A histidine on one of the target's helices sits in the middle of this binding site, offering a flat ring to lean against and nitrogens for hydrogen bonds. The target is a nuclear transport factor 2 family protein from Flavobacteriaceae, possibly just one domain of it, and the binder is a nanobody. All the structures and binding outcomes here are computed predictions, not measurements.

Target sequence: MLSTVLLLAVLACKESNEIDFDKEKQAILKLHKAQRDYHFDKDSIAFANQLSNQFISVNKGEIKKPERSHTISRYHNYFSSVEFLKWDDISDPVIRFSNDGSMAYTIVDKIVEVSNKAIEGSLSKDKTHFAWTAIYKKYGNEWKIDCVTSTNKPVKD

Starting nanobody: QVQLVESGGGLVQAGDSLRLSCAASGRTDIIAFMAWFRQAPGKEREFVAAIFWGGDSTYYADSVRGRFTISKDNAKNTVNLRMNSLKSEDTAIYYCAALVSSKLSLARRPEAYNYWGQGTQVTVSS

A model of the two together, with the target as the first chain:
Amino acid sequence: MLSTVLLLAVLACKESNEIDFDKEKQAILKLHKAQRDYHFDKDSIAFANQLSNQFISVNKGEIKKPERSHTISRYHNYFSSVEFLKWDDISDPVIRFSNDGSMAYTIVDKIVEVSNKAIEGSLSKDKTHFAWTAIYKKYGNEWKIDCVTSTNKPVKD
Amino acid sequence: QVQLVESGGGLVQAGDSLRLSCAASGRTDIIAFMAWFRQAPGKEREFVAAIFWGGDSTYYADSVRGRFTISKDNAKNTVNLRMNSLKSEDTAIYYCAALVSSKLSLARRPEAYNYWGQGTQVTVSS
């Protein structure tokens, strides 16, 4: 009876809580694709809304836990300083899930090209190859980005 | 939902300064940009200046850059427009407007703005 109840509870939890990983993959992919729109539309609040309250940024040997207001201000300033020519996946992102579906990670291979208007009015273009890991955590029914570890290199062709 | 009330318009001489104010009330937590637009008789409503509510970033039409300054007080939910070196071509009805989207591409577009004040007349005589 106790062993049967434990087995039934495990099976019932699995059956009643069975995760549709194809549906969850499409949810992550939707968030991933929306990030491009937020860059081209320069939508700093929409971008910040994908981040959890525990968001950690790791880049160039630094670990940061920015407040939401700081993230919004920083991305607004960045968006106002450039025009995006490219913000494109080089390949489809890798998407992997924890066995219990509570966490996911993406591996992203991205090419970013921006132009800046110099003080003298001449255009400056920069193309950067980014590769990052984004860690997502599910909060209730919503996926949020909990951590991004990002690397990059300039593209000089 | 969001109400906007302008004040500070009037009749001034060319070269004078004037300060407009706009008080926002209601659901002010949803505001991403506050802006000033103006409309002269027989002309379309045109962008003057905008300020991002989540920071200090400001944006100006070329015709006013260096002469006008937009500023805000988040605690009082007010935005101000200090207008210096006024010219006769600055004569217009000035409107305060609020945009709930943080899309910077929309900040200069009057058709994107969600809430509008009643307008205040500024007349610059030579």

Numbering runs sequentially along each chain, with no antibody scheme. The histidine is the target's His76, flanked along its helix by Ser69, Ile72, Ser73, Asn77 and Ser80, and the site also takes in the target's stretch from Asp41 to Ala46. The nanobody's CDR1 and CDR2 face the helix, while CDR3 mainly meets that stretch. Every mutation is in the nanobody, and each mutant is built from and compared with the incumbent, the best design so far.

Q: Tyr59 in CDR2 hydrogen-bonds to the target's His76 and rests against it and Ser80, while Lys103 in CDR3 touches Asp43 and forms a salt bridge with Asp41. What do Tyr59→Gln and Lys103→Glu do together?

A: They are predicted to weaken binding sharply. No reliable pose emerges. Losing the ring could be costly, as could putting a negative charge beside aspartates, but the pair cannot be separated.

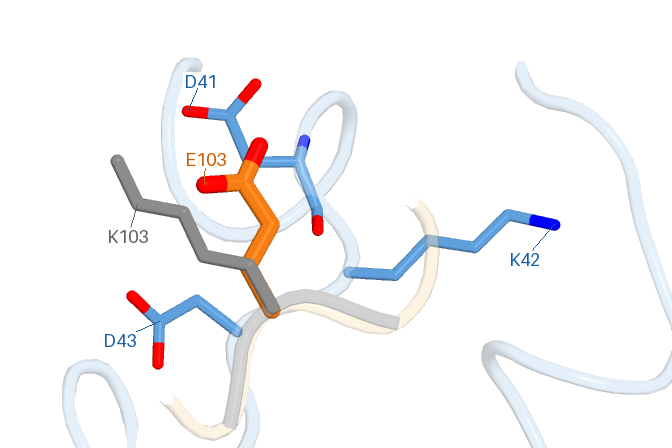
Lys103→Glu overlaid on the earlier pose near Asp41, Lys42 and Asp43, with the old side chain gray, the new one orange and target residues blue. The close-ups each come from a single predicted structure, whose polar contacts are dashed; the discussion ignores those that don't recur across predictions.

Q: Phe33 in CDR1 leans on the target's His76. Ser102 in CDR3 hydrogen-bonds to Asp43 and the backbone of Ser44 and Ile45, and also nestles against Ile45. How do Phe33→Leu and Ser102→Asn fare?

A: Predicted affinity is much lower, and the nanobody cannot be placed with confidence. Leucine lacks a flat aromatic face, and asparagine may be too large for the serine's niche. Either could be responsible.

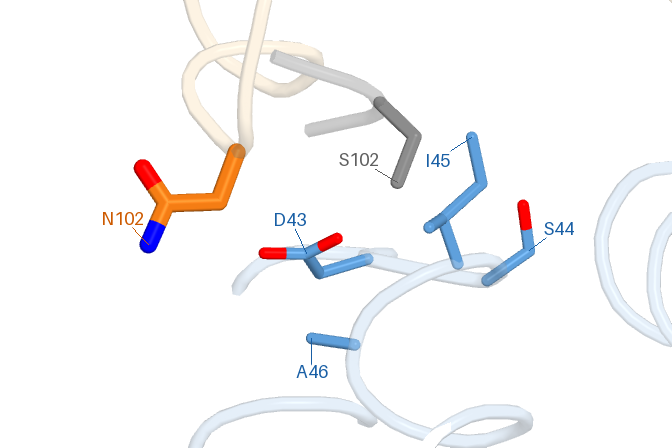
Ser102→Asn overlaid on the earlier pose, beside the target's Asp43, Ser44, Ile45 and Ala46.

Q: In CDR2, Phe52 lies against the target's Ile72 and His76, and Ser57 hydrogen-bonds to Asn77. What about Phe52→Ile with Ser57→Ala?

A: The predicted effect is strongly negative. With no trustworthy pose to inspect, the loss of a ring and the loss of a hydroxyl both remain suspects.

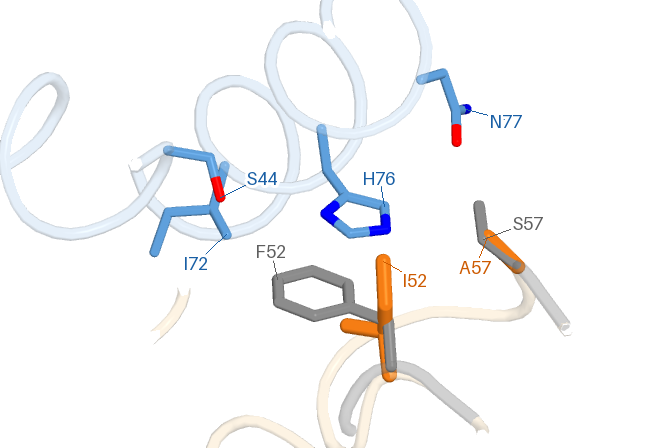
Phe52→Ile and Ser57→Ala overlaid on the earlier pose, near the target's Ile72, His76 and Asn77.

Q: Gly55 in CDR2 only grazes the target's Ser73. What happens when Gly55→Phe is paired with Ser57→Thr, at the serine that bonds to Asn77?

A: Predicted affinity is about the same, so the incumbent stays. Phe55 reaches Ser69 and Ile72, while Thr57 touches His76 and gives up the Asn77 bond. Elsewhere, the nanobody's Phe52 gains contact with Ile45 and its Ser105 bonds to Asp41, but Ser102 loses its bonds to the Ser44 and Ile45 backbone. The gains and losses may simply cancel.

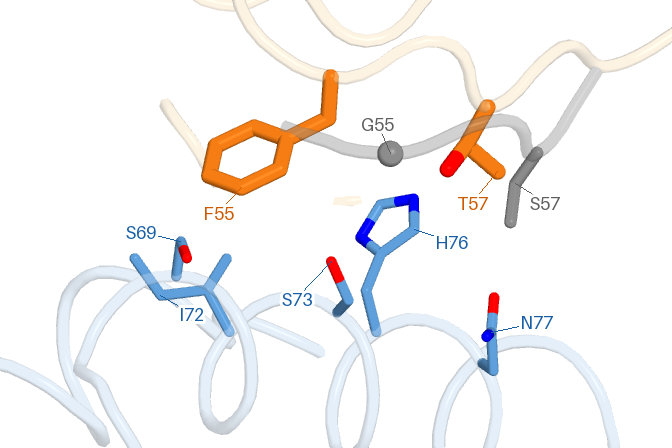
Gly55→Phe and Ser57→Thr alongside the target's Ser69, Ile72, Ser73, His76 and Asn77.

Q: What does Ser57→Asp do by itself to the nanobody's link with the target's Asn77?

A: It is predicted to be harmless, though no real gain, and is not kept. Asp57 still hydrogen-bonds to Asn77 and also touches His76. This position seems to accept several small polar side chains.

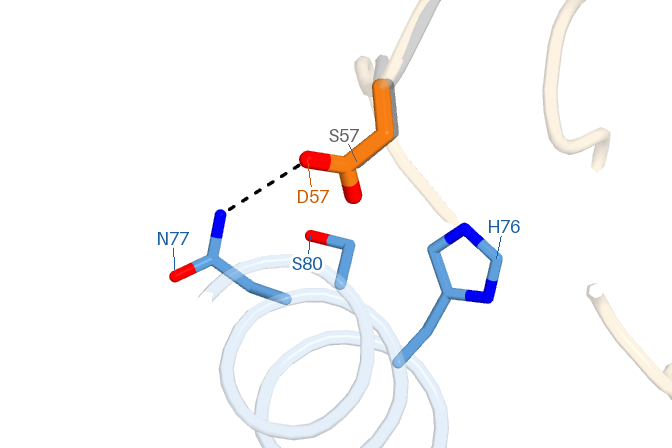
Ser57→Asp near the target's His76, Asn77 and Ser80.

Q: How does Phe33→Thr fare alone, replacing the CDR1 ring that rests on the target's His76?

A: It is predicted to be very harmful. Thr33 makes no lasting contact with the target, and the nanobody's Leu104 picks up Phe79 while losing a backbone hydrogen bond to Lys42. Threonine is probably too short to stand in for the ring against the histidine.

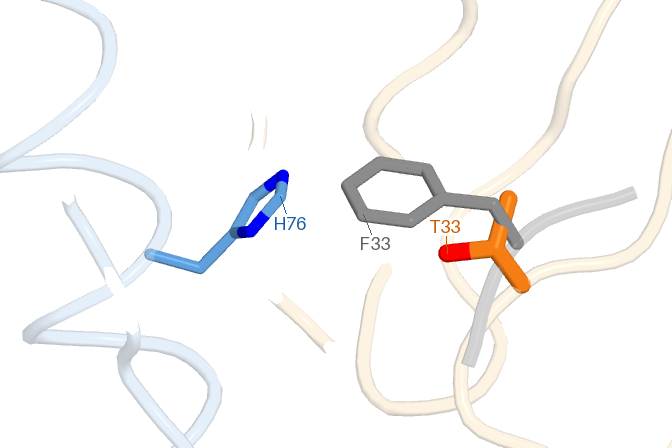
Phe33→Thr and the target's His76.

Q: Gly54 in CDR2 brushes the target's Ser69 and Ser73, close to where Phe52 covers Ile72 and His76. What comes of Phe52→Gln plus Gly54→Leu?

A: Predicted affinity falls steeply, and no convincing complex forms. Trading a hydrophobic ring for a polar amide is a plausible cause, although the leucine's share is unknown.

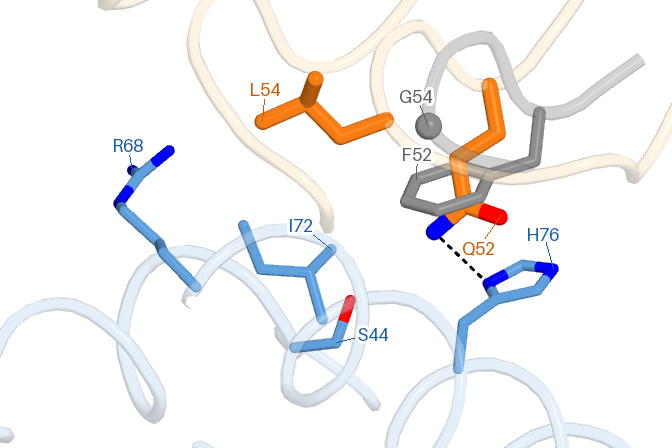
Phe52→Gln and Gly54→Leu near the target's Ser44, Arg68, Ile72 and His76.

Q: The nanobody's Ser102 bonds to the target's Asp43, Ser44 and Ile45. What is the effect of Ser102→Phe alone?

A: This mutation is predicted to weaken binding greatly, leaving no dependable pose. Phenylalanine has no hydroxyl to offer and probably cannot fit so close to the target's backbone.

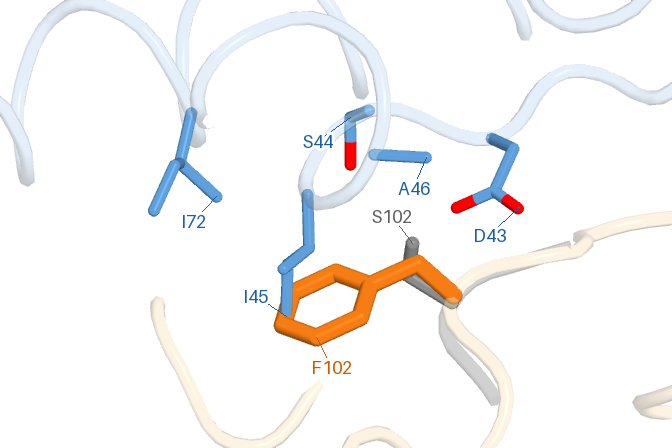
Ser102→Phe overlaid on the earlier pose, with the target's Asp43 through Ala46 and Ile72.

Q: Gly55 skims the target's Ser73, and Ser101 in CDR3 has no consistent contact. How do Gly55→Asn and Ser101→Thr compare with the incumbent?

A: They are predicted to strengthen binding, and this mutant becomes the incumbent. Asn55 sits against Ser73 and hydrogen-bonds to it and to Asn77. Thr101 lightly touches Asp43, and the nanobody's Ser105 now contacts and bonds to Asp41. An amide suits this polar part of the helix, which makes Asn55 an appealing explanation, but neither mutation is tested alone.

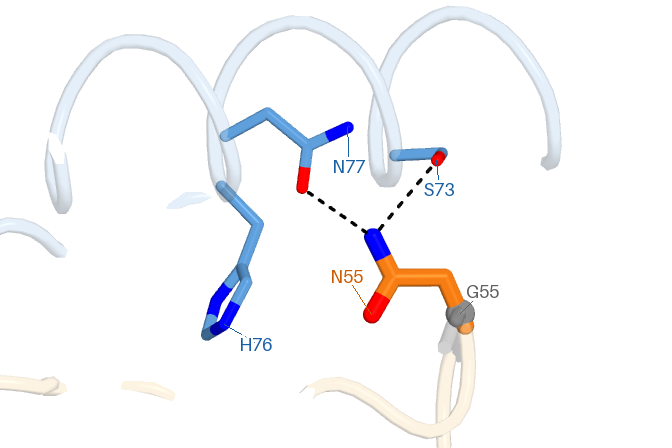
Gly55→Asn beside the target's Ser73, His76 and Asn77.

Q: What does Ser102→His do in the niche formed by the target's Asp43, Ser44 and Ile45?

A: The predicted effect is heavily negative, with no well-defined pose. Histidine can form hydrogen bonds, so its failure alongside phenylalanine suggests that size and shape matter here as well as polarity.

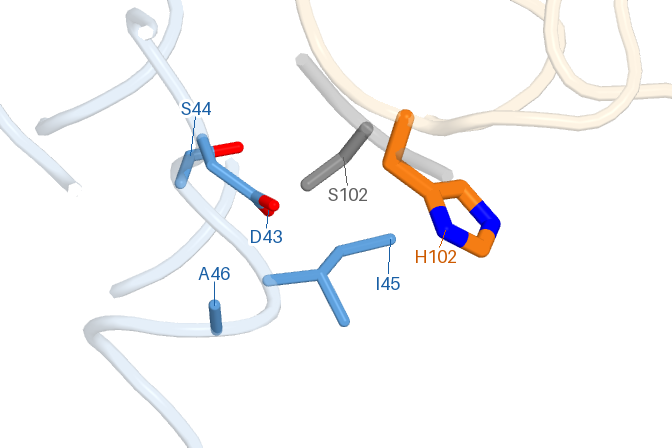
Ser102→His next to the target's Asp43, Ser44, Ile45 and Ala46.

Q: Phe52→Leu keeps a hydrophobic side chain where the nanobody meets the target's Ile72 and His76. What is the result?

A: Predicted affinity is far lower. The nanobody adopts a different pose, in which Leu52 touches the target's Phe21. Together with the isoleucine and glutamine mutants, this suggests that the original pose depends on a broad, flat ring here.

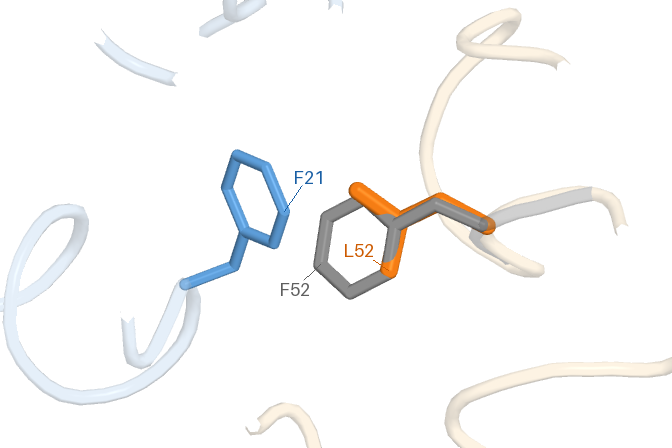
Phe52→Leu with the two models superimposed, showing the target's Phe21.

Q: What happens with Phe33→Leu, at the ring on the target's His76, combined with Ser102→Asp, at the serine bonded to Asp43, Ser44 and Ile45?

A: The pair is predicted to be severely harmful, and the pose is again uncertain. Aspartate would bring extra bulk and a like charge next to Asp43, while leucine removes a ring. Both positions have already proved sensitive alone, so neither can be singled out.

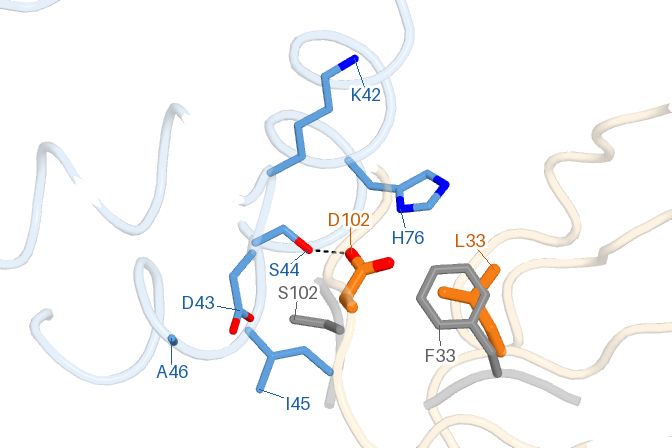
Ser102→Asp and Phe33→Leu near the target's Lys42 through Ala46 and His76.

Q: The nanobody's Tyr59 bonds to the target's His76 and lies against it and Ser80. How does Tyr59→Thr fare?

A: It is predicted to weaken binding by a wide margin. Thr59 has no stable contact with the target. It keeps a hydroxyl, but apparently lacks the ring needed to cover the histidine and carry that hydroxyl within reach.

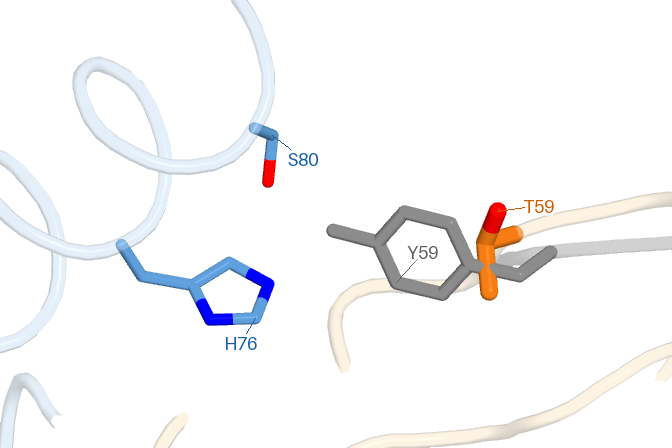
Tyr59→Thr with the target's His76 and Ser80.

Q: In the incumbent, neither Ile31 in CDR1 nor Gly54 in CDR2 touches the target consistently. What do Ile31→Leu and Gly54→Trp bring?

A: Predicted affinity is higher, and both mutations join the incumbent. Trp54 lies across Ser69 and Ile72, while Leu31 just grazes Ile45. The gain comes even though the nanobody loses Tyr59's contact with Ser80, Lys103's salt bridge to Asp41 and Leu104's backbone bond to Lys42. Covering the hydrophobic Ile72 with a large ring may outweigh those losses, though Leu31 could contribute too.

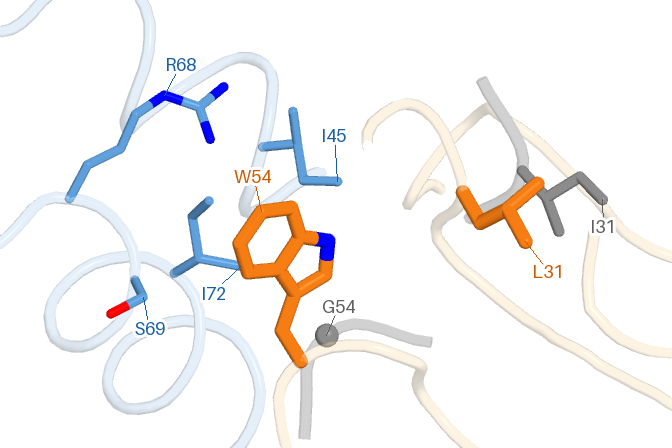
Gly54→Trp and Ile31→Leu near the target's Ile45, Arg68, Ser69 and Ile72.

Q: Leu104 in CDR3 rests against the target's Lys42 and Ser80 and makes a backbone hydrogen bond with Asp41. What does Leu104→Tyr change?

A: The predicted effect is negative. Tyr104 touches the same residues, and its backbone bond moves from Asp41 to Lys42. Such similar contacts do not explain the loss.

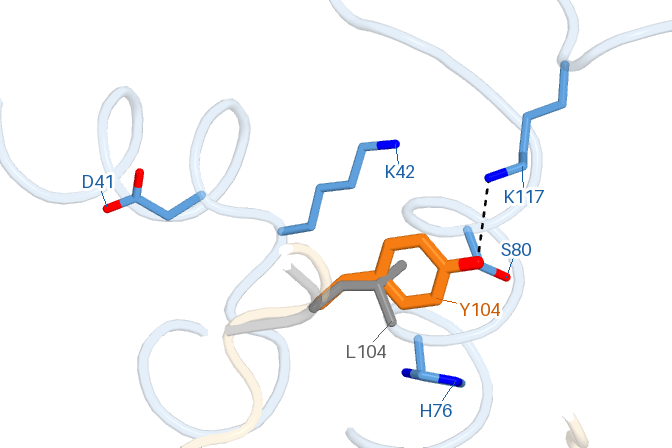
Leu104→Tyr among the target's Asp41, Lys42, His76, Ser80 and Lys117.

Q: The nanobody's Trp54 spans the target's Ser69 and Ile72. What about Trp54→Gln?

A: This is predicted to weaken binding. Gln54 keeps Ile72 but loses Ser69, and the neighboring Asn55 loses a bond to the Ser73 backbone. The Tyr59, Lys103 and Leu104 interactions that vanished when tryptophan arrived all return, yet do not compensate. Tryptophan's broad surface thus appears to earn its place.

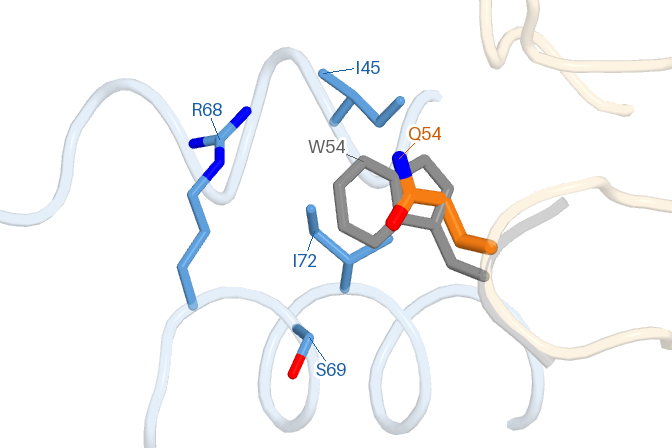
Trp54→Gln near the target's Ile45, Arg68, Ser69 and Ile72.

Q: Ser105 in CDR3 reaches the target's Asp41 in some earlier models but has no persistent contact in the incumbent. What does Ser105→Gly do?

A: It is predicted to be helpful, and it is kept. Gly105 makes no lasting contact either, while Leu104's backbone bond switches from Asp41 to Lys42. That switch also occurs with Tyr104, so it does not account for the gain. Glycine may let the loop settle more comfortably, but that is a guess.

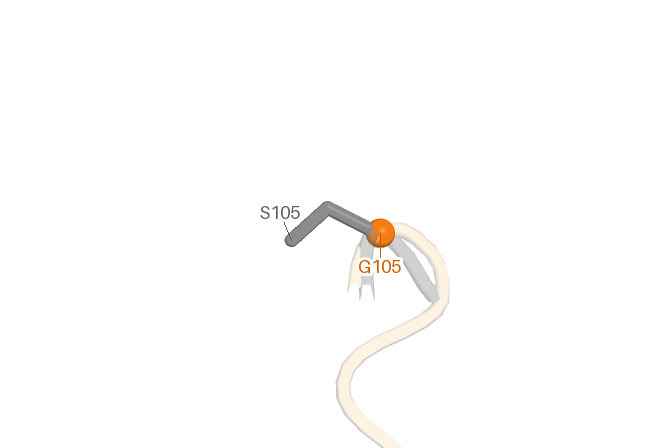
Ser105→Gly, with no target residue close enough to be drawn.

That mutant is the best design overall, with a confidently modelled interface and a predicted affinity far higher than at the start. It carries Ile31→Leu, Gly54→Trp, Gly55→Asn, Ser101→Thr and Ser105→Gly.

Final nanobody: QVQLVESGGGLVQAGDSLRLSCAASGRTDILAFMAWFRQAPGKEREFVAAIFWWNDSTYYADSVRGRFTISKDNAKNTVNLRMNSLKSEDTAIYYCAALVTSKLGLARRPEAYNYWGQGTQVTVSS

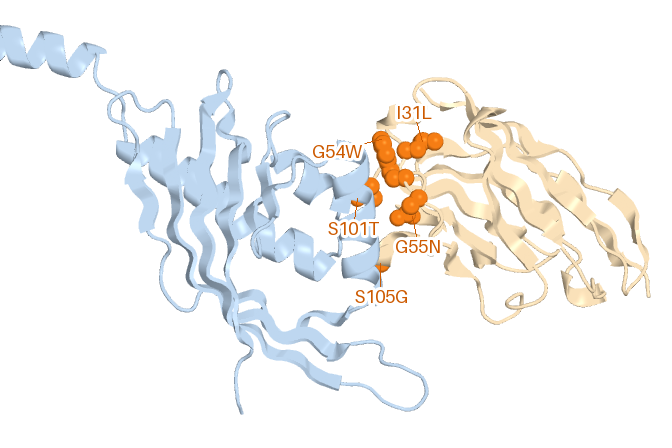
The whole final complex, with the target pale blue, the nanobody pale orange and the side chains that differ from the start as orange spheres.

For this target, the predictions favor aromatic rings around His76, supplied by the nanobody's Phe33, Phe52 and Tyr59. Further along the helix, they favor a broad ring such as Trp54 over Ser69 and Ile72. The polar Ser73 and Asn77 are well matched by Asn55, although it is only tested in company, and nanobody position 57 accepts serine or aspartate about equally.

In CDR3, the predictions favor a small hydroxyl at 102, tucked against the target's Asp43, Ser44 and Ile45, along with leucine over tyrosine at 104 and glycine over serine at 105. Lys103 stays beside the target's aspartates, though its salt bridge appears dispensable. The changes to avoid are swapping the rings around His76 for nonaromatic side chains and putting anything larger than serine at 102. A negative charge at 103 also looks risky, but that rests on a double mutant.